# Editing an antibody Fv against a Rothia VRR-NUC domain-containing protein

The target is a VRR-NUC domain-containing protein from Rothia, possibly a single domain of it: MSASEIRLHNINQWTEKQFQDNVIDLAKQLGYDLIYHTHDSRRSQPGFPDLVLINSRTGRTLWRELKSAKGRIRKEQQMWIDGLKAAGHDAEVWRPEDWFSERIRNELLGKVVA

The starting Fv, numbered sequentially along each chain: VH: QVQLQQSGPELVKPGASVKMSCKASGYTISFDALGWVKQRTGQGLEWIGEIYPIIDGTYYNEKFKDKATLTADKSSNTAYMQLSSLTSEDSAVYFCARLLFFSSDDYDYWGQGTTVTVSS VL: DIELTQSPASLSASVGETVTITCRASGNINDYLAWYQQKQGKSPQLLVYKASTLADGVPSRFSGSGSGTQYSLKINSLQPEDFGSYYCQHDGYSSPPTFGGGTKLEIK

Here is the predicted structure of the unmutated complex.
Amino acid sequence: MSASEIRLHNINQWTEKQFQDNVIDLAKQLGYDLIYHTHDSRRSQPGFPDLVLINSRTGRTLWRELKSAKGRIRKEQQMWIDGLKAAGHDAEVWRPEDWFSERIRNELLGKVVA
Amino acid sequence: QVQLQQSGPELVKPGASVKMSCKASGYTISFDALGWVKQRTGQGLEWIGEIYPIIDGTYYNEKFKDKATLTADKSSNTAYMQLSSLTSEDSAVYFCARLLFFSSDDYDYWGQGTTVTVSS
Amino acid sequence: DIELTQSPASLSASVGETVTITCRASGNINDYLAWYQQKQGKSPQLLVYKASTLADGVPSRFSGSGSGTQYSLKINSLQPEDFGSYYCQHDGYSSPPTFGGGTKLEIK
Repeated sequence: MSASEIRLHNINQWTEKQFQDNVIDLAKQLGYDLIYHTHDSRRSQPGFPDLVLINSRTGRTLWRELKSAKGRIRKEQQMWIDGLKAAGHDAEVWRPEDWFSERIRNELLGKVVA
Repeated sequence: QVQLQQSGPELVKPGASVKMSCKASGYTISFDALGWVKQRTGQGLEWIGEIYPIIDGTYYNEKFKDKATLTADKSSNTAYMQLSSLTSEDSAVYFCARLLFFSSDDYDYWGQGTTVTVSS
Repeated sequence: DIELTQSPASLSASVGETVTITCRASGNINDYLAWYQQKQGKSPQLLVYKASTLADGVPSRFSGSGSGTQYSLKINSLQPEDFGSYYCQHDGYSSPPTFGGGTKLEIK
């Protein structure tokens, strides 16, 4: 088994909370100074994204729904993501495999993925 | 701006242990994997293993699993490798290197190397 | 584990020449191959990854090619700074990474 296979396996074991904590910590390291995450989803509209990430210096705002590797996207969550995209916002779903592929770091840095 | 600064040369006796350091600047070691590579004088390179602190993960080349121990200190942004039960075969330059992509084991930034000389 | 066989082990060439170094893998590595340059007394520097992608800042006179078990590094129009040692590396496809034995490129 290669080191990369072991890395992917362990990253895919993250719970949604572990994944969220790691994403928030990375975002802070990369200059995101305003971060909102829901503490109590019962007080939010169904499907409202888990994270809003703002780098006030660069003006980048990301809306992100976080799922564990096995987590399912509910219809309400997809409706919010699709609606935010249609309104011109940077809204996506992230999973632990997106950490492994560097998608998460690249999107936080504002790099275009080919 | 990414730099890996390794500790100075070590002259040690057979049977002893040595612990070398690799201090990162320009990035946080917790979020990236760091590999370790051995190079004996005039010879090629051998992969020793890696440490990836965010998953509390270490992975060793089978050849080195009883020789090397990899650790990291997040507060000082420094990784360490300890070599035990030293023999003349352990005399080498040891590099730390930062992983370029998690999907492979390519290294884009290398430390300057730590020379270990085991004298009988 | 995958064994990598580099050839030639050493090579003499003049500034301005074009050289090719080869790396043969003991099994299919599916383009998971990197090339490093190491100048005497220095640490290795990544030149190529995924067989053919140049690392950032590497001059275009370097190119990687190959597939399966056969890979090459080509250096067009050698410059004085290109002399040193070159290593191929299997970079983690299905087994731990391994390095080739190296090719020493000397000025003629």

All structures and outcomes here are computed predictions, not laboratory measurements.

## Trial 1: heavy Asp32Glu

Heavy Asp32Glu, in CDR-H1, lowers predicted affinity relative to the starting design, our first incumbent. The aspartate forms a salt bridge with target Arg105, whereas the variant has no reliable pose. Glutamate keeps the charge but adds a methylene, which suggests that reach matters here as well as charge.

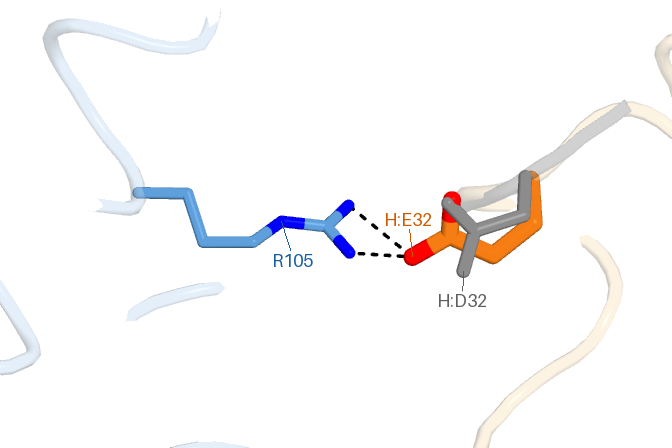
Heavy Asp32Glu beside target Arg105, with the old side chain gray, the new one orange and the target blue. Dashes in these pictures mark polar contacts in a single prediction; the text follows the consensus of the predictions, so the two can differ.

## Trial 2: light Ser94Asp + Ser95Thr

With light Ser94Asp + Ser95Thr in CDR-L3, predicted affinity is lower. Both serines graze target Met1 and Ser2, and light Ser94 also brushes target Glu5. The variant cannot be placed confidently. Aspartate might repel that glutamate, but its effect cannot be separated from the threonine's.

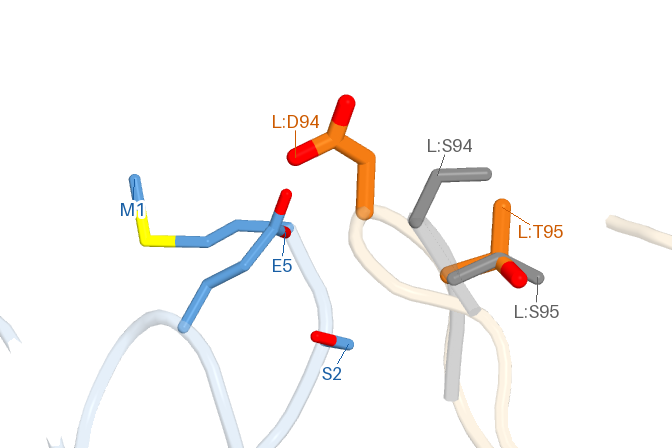
Light Ser94Asp + Ser95Thr overlaid on the incumbent's pose, near target Met1, Ser2 and Glu5.

## Trial 3: light Ser95Asp + Pro96Ser

Light Ser95Asp + Pro96Ser gives lower predicted affinity. The original residues only skim target Met1 and Ser2, and the variant's pose is uncertain, so contacts explain little. Proline restricts the backbone, and replacing it may loosen CDR-L3.

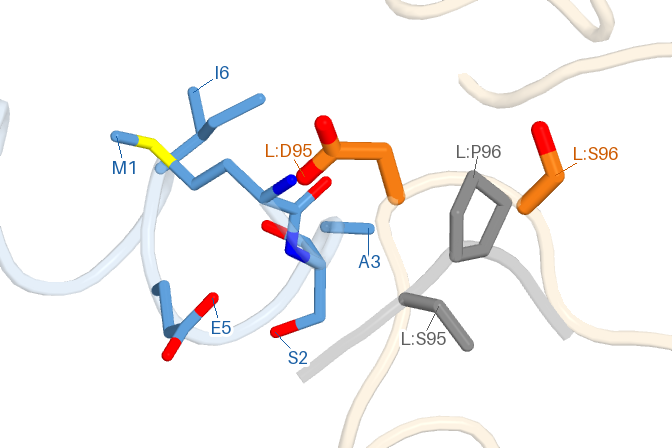
Light Ser95Asp + Pro96Ser overlaid on the incumbent's pose, near target Met1, Ser2 and Glu5.

## Trial 4: heavy Phe102Tyr

Predicted affinity is lower after heavy Phe102Tyr in CDR-H3. The phenylalanine lies against target Trp99, Phe100 and Glu102, while its backbone hydrogen-bonds to target Arg7 and Glu102. No dependable pose emerges with tyrosine. The only addition is a hydroxyl, which may be hard to fit or to satisfy in this largely aromatic patch.

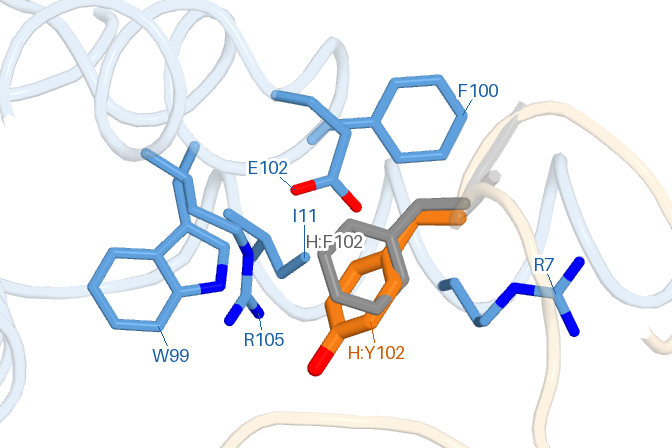
Heavy Phe102Tyr among target Arg7, Trp99, Phe100 and Glu102.

## Trial 5: heavy Leu99Pro + Phe102Val

Heavy Leu99Pro + Phe102Val lowers predicted affinity. In the incumbent, the leucine rests on target Arg7 and the phenylalanine covers the aromatic patch; the variant's contacts are unresolved. Proline could distort CDR-H3, and valine offers much less surface than a ring. Either could be responsible.

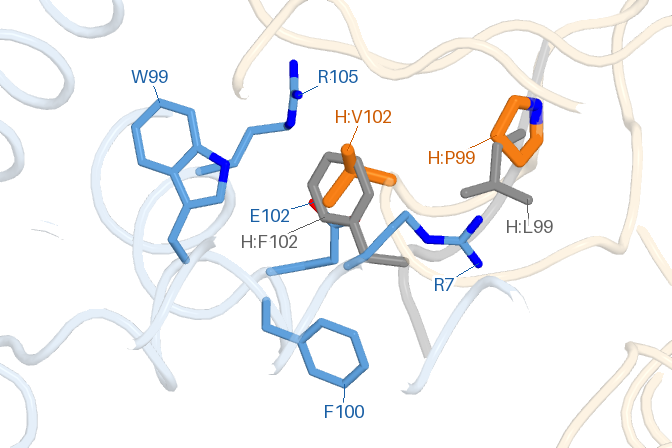
Heavy Leu99Pro + Phe102Val overlaid on the incumbent's pose, with target Arg7, Trp99 and Phe100.

## Trial 6: heavy Tyr59Arg

For heavy Tyr59Arg, in CDR-H2, predicted affinity comes out lower. The tyrosine hydrogen-bonds to the backbone of target Met1 and lies across target Ser2, Ala3 and Ile6. The variant lacks a trustworthy pose. A flexible, charged side chain probably substitutes poorly for a ring that supplies both flat packing and a well-placed hydroxyl.

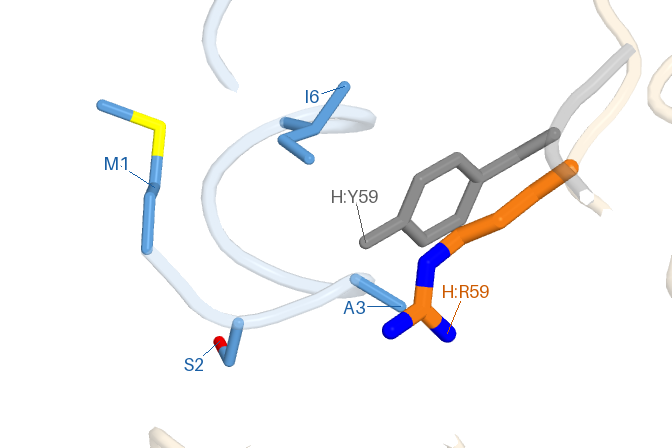
Heavy Tyr59Arg beside target Met1, Ser2, Ala3 and Ile6.

## Trial 7: heavy Thr28Arg + Ala33Glu

The CDR-H1 pair heavy Thr28Arg + Ala33Glu has lower predicted affinity, so the starting design remains the incumbent. The threonine hydrogen-bonds to target Gln29, and the alanine just reaches target Arg7. Glutamate near an arginine looks attractive, yet the variant finds no convincing pose. Heavy Glu50 and Asp105 already pair with that arginine, so another acid may crowd the site, though losing the threonine could matter too.

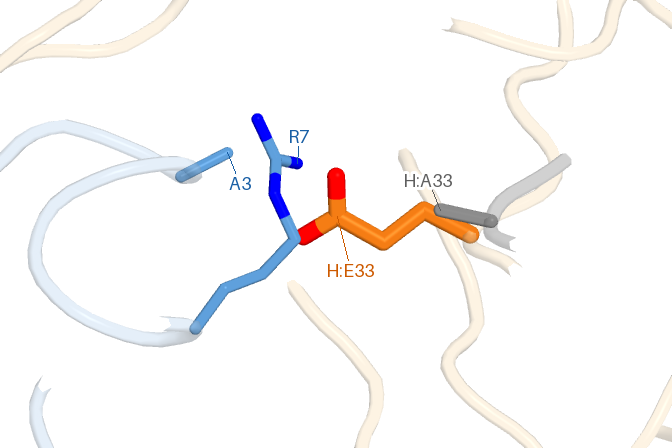
Heavy Ala33Glu overlaid on the incumbent's pose, near target Ala3 and Arg7.

## Trial 8: heavy Phe102Met + light Tyr93Lys

Heavy Phe102Met + light Tyr93Lys gives higher predicted affinity and becomes the incumbent. Methionine keeps the backbone hydrogen bonds to target Arg7 and Glu102 and the packing against target Trp99 and Phe100, though not against Glu102 in this model. Its flexible, nonpolar chain may adapt well to those rings. Light position 93, in CDR-L3, makes no steady contact before or after. Neither edit can be credited alone.

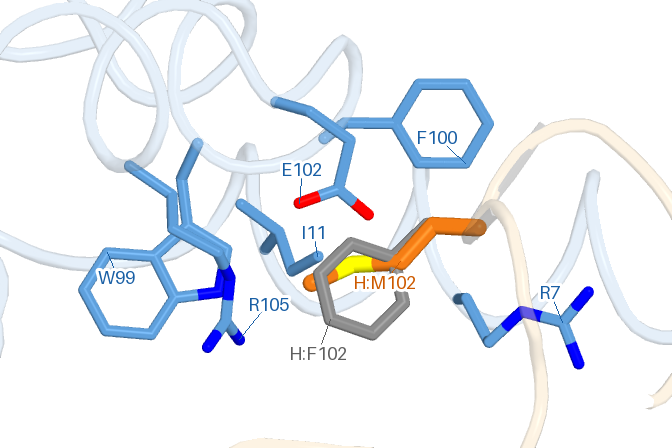
Heavy Phe102Met among target Arg7, Trp99, Phe100 and Glu102.

## Trial 9: heavy Ala33Pro + Ile55Asp

With heavy Ala33Pro + Ile55Asp, predicted affinity is higher, and both edits carry forward. Proline packs against target Arg7, which alanine only grazed. In CDR-H2, aspartate trades isoleucine's packing on target Asn10 and Trp14 for a hydrogen bond to that tryptophan, whose ring NH can donate to a carboxylate. Meanwhile, heavy Met102 gains packing on target Arg7 as heavy Tyr52 loses it. The benefit may come from the snugger fit, the polar bond or both.

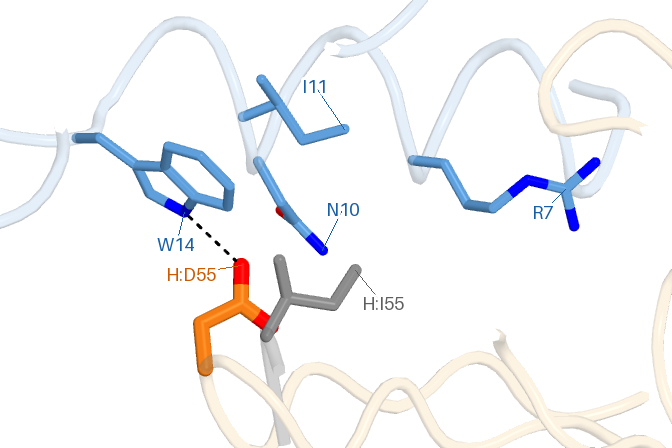
Heavy Ile55Asp near target Asn10, Ile11 and Trp14.

## Trial 10: heavy Tyr52Thr + Leu99Gly

Predicted affinity is lower with heavy Tyr52Thr + Leu99Gly. The CDR-H2 tyrosine packs against target Ile11 and hydrogen-bonds to target Trp99, whereas threonine merely brushes target Arg7. Glycine gives up the leucine's contact with that arginine. Elsewhere, heavy Asp55 loses its hydrogen bond, and heavy Asp32 comes close to the like-charged target Glu102. Shrinking both side chains probably leaves the interface underfilled.

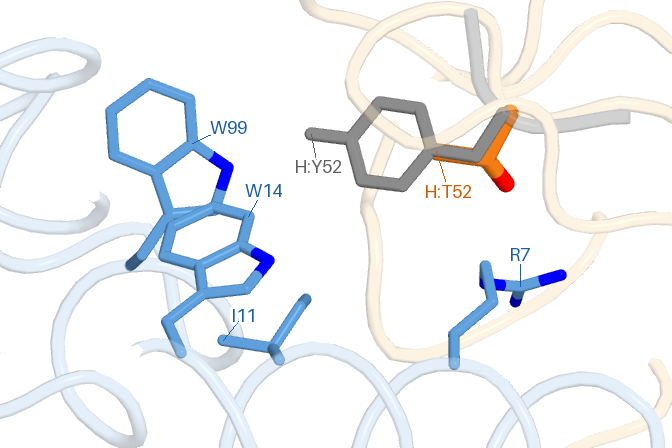
Heavy Tyr52Thr among target Arg7, Ile11, Trp14 and Trp99.

## Trial 11: heavy Thr28Ile + Ile54His

Heavy Thr28Ile + Ile54His leaves predicted affinity far lower, with no credible pose. Isoleucine cannot reproduce the threonine's side-chain hydrogen bonding to target Gln29. Heavy Ile54, in CDR-H2, nestles against target Trp14, Asn22 and Trp99, where a more polar histidine may fit badly. The share of each edit is unknown.

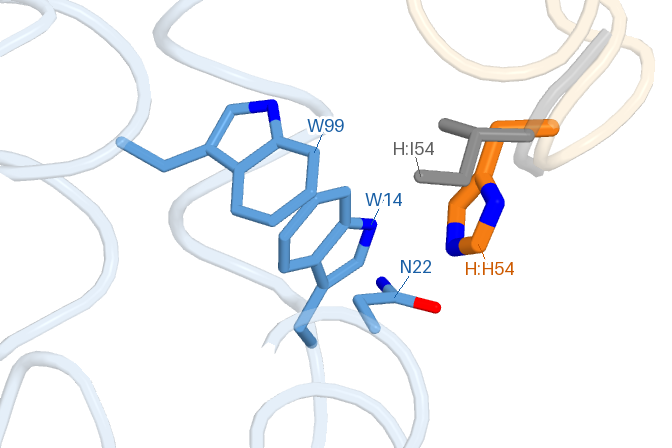
Heavy Ile54His beside target Trp14, Asn22 and Trp99.

## Trial 12: heavy Ile54Met + Tyr59Arg

After heavy Ile54Met + Tyr59Arg, predicted affinity is lower. Methionine keeps the isoleucine's packing partners. Arginine still touches target Ala3 and Ile6, but loses the hydrogen bond to target Met1 and brings positive charge near target Arg7. Heavy Pro33, Trp47 and Glu50 also lose packing. Given trial 6, the arginine is the likelier cause.

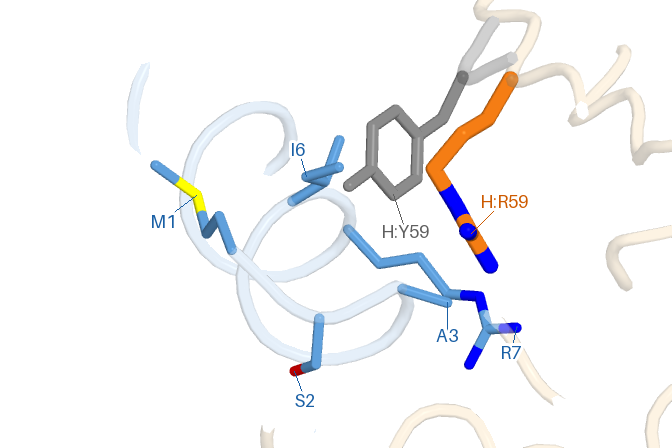
Heavy Tyr59Arg near target Met1, Ala3, Ile6 and Arg7.

## Trial 13: heavy Phe31Tyr + Asp105Trp

Heavy Phe31Tyr + Asp105Trp sharply lowers predicted affinity. In CDR-H1, tyrosine retains the contacts with target Leu26, Gln29, Trp99 and Arg105, but not Asp25. In CDR-H3, tryptophan lies against target Ser2 and Ala3 and forfeits the salt bridge to target Arg7. The pose shifts, and heavy Trp47, Asp55 and Tyr59 lose contacts. Swapping a charge partner for a bulky ring plausibly drives this, although that edit is not tested alone.

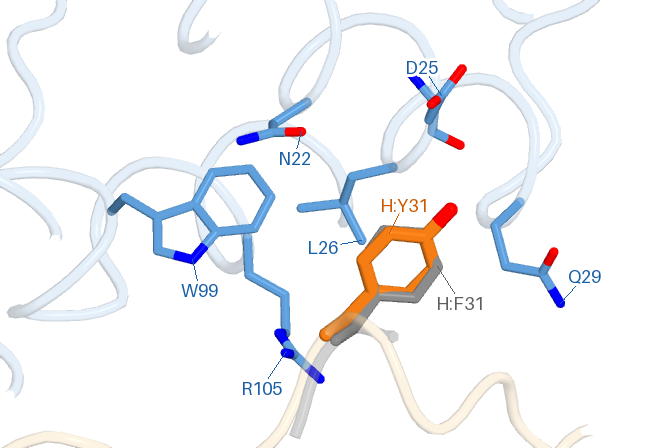
Heavy Phe31Tyr among target Asp25, Leu26, Gln29 and Trp99.

## Trial 14: heavy Tyr59Lys + Ser103Leu

Predicted affinity is much lower for heavy Tyr59Lys + Ser103Leu, and the variant's placement is unreliable. Lysine removes the ring lying along the target's N-terminus and, like arginine, may be repelled by target Arg7. The CDR-H3 serine already touches target Phe100, so leucine might be too large there.

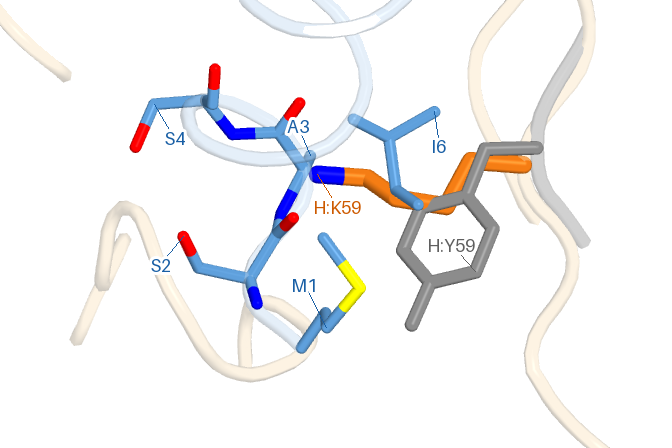
Heavy Tyr59Lys overlaid on the incumbent's pose, with target Met1, Ser2, Ala3 and Ile6.

## Trial 15: heavy Tyr52Met + Met102Val

Heavy Tyr52Met + Met102Val yields lower predicted affinity. The new methionine packs against target Arg7 and Ile11 but lacks the tyrosine's hydrogen bond to target Trp99. Valine preserves the backbone hydrogen bonds and contact with target Phe100, yet stops packing against target Arg7 and Glu102. Nonpolar character alone seems insufficient: the hydroxyl, the longer reach or both may be needed.

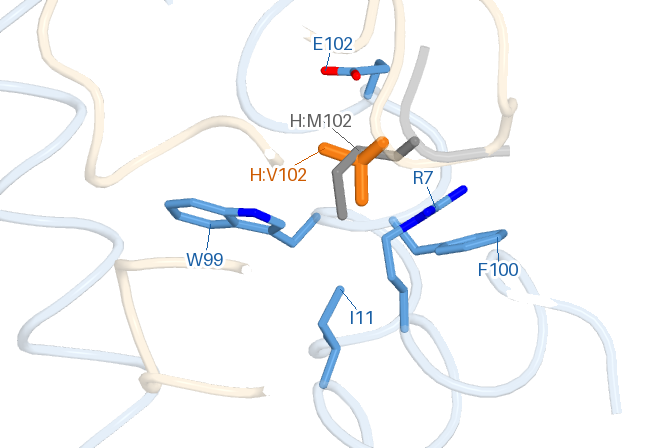
Heavy Met102Val among target Arg7, Trp99, Phe100 and Glu102.

## Trial 16: heavy Gly57Asn

With heavy Gly57Asn in CDR-H2, predicted affinity is higher, making this the incumbent. Glycine scarcely reaches target Asn10, whereas asparagine packs against it. A small amide probably suits this polar neighbor, although no hydrogen bond between them is modelled. The gain comes despite some lost packing by heavy Pro33, Tyr59 and Met102.

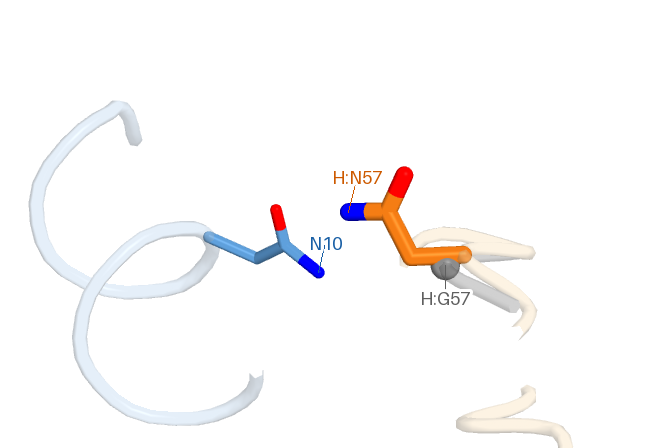
Heavy Gly57Asn beside target Asn10.

## Trial 17: heavy Met102Tyr + light Ser94Gly

Heavy Met102Tyr + light Ser94Gly gives far lower predicted affinity. The methionine rests against target Arg7 and Phe100, the serine only grazes target Ser2, and the variant has no well-defined pose. Trial 4 points toward the tyrosine, though glycine may also make CDR-L3 too flexible.

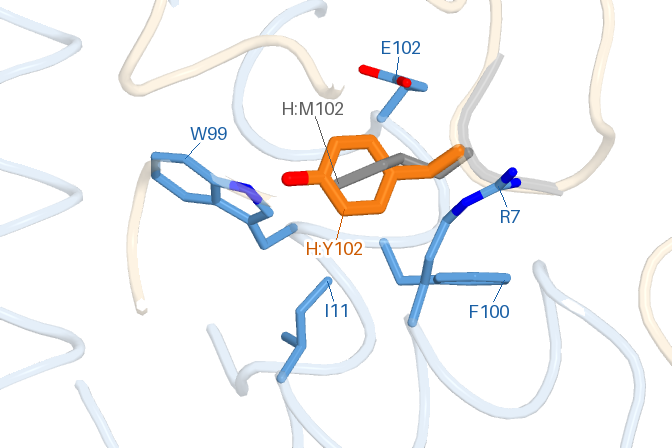
Heavy Met102Tyr overlaid on the incumbent's pose, with target Arg7, Trp99 and Phe100.

## The final design

The best design is the one from trial 16: VH: QVQLQQSGPELVKPGASVKMSCKASGYTISFDPLGWVKQRTGQGLEWIGEIYPIDDNTYYNEKFKDKATLTADKSSNTAYMQLSSLTSEDSAVYFCARLLFMSSDDYDYWGQGTTVTVSS VL: DIELTQSPASLSASVGETVTITCRASGNINDYLAWYQQKQGKSPQLLVYKASTLADGVPSRFSGSGSGTQYSLKINSLQPEDFGSYYCQHDGKSSPPTFGGGTKLEIK

It carries heavy Ala33Pro + Ile55Asp + Gly57Asn + Phe102Met and light Tyr93Lys. Its predicted affinity is far higher than the starting design's, and its interface is modelled with confidence. The heavy chain dominates, while light Lys93 contributes a backbone hydrogen bond to target Ser2.

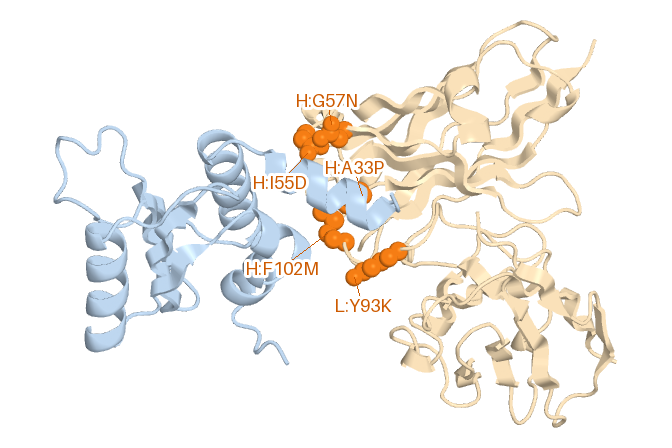
The final complex, with the target pale blue, the binder pale orange and side chains that differ from the start as orange spheres.

## What this target wants from a binder

The predictions favor surrounding target Arg7 with acids at heavy 50 and 105, nonpolar packing from heavy Leu99 and Met102, and CDR-H3 backbone hydrogen bonds. For target Arg105, they prefer the short aspartate at heavy 32.

They also favor tyrosines that both pack and hydrogen-bond at heavy 52 and 59, and hydrophobic side chains at heavy 31 and 54 against target Trp99. Small polar residues at heavy 28, 55 and 57 suit target Gln29, Trp14 and Asn10, respectively.

The clearest things to avoid are tyrosine at heavy 102, positive charge at heavy 59 and a longer acid at heavy 32. Paired edits also argue, less directly, against shrinking heavy 52 and 99, replacing heavy Asp105 with a bulky ring, or adding acids at light 94 and 95.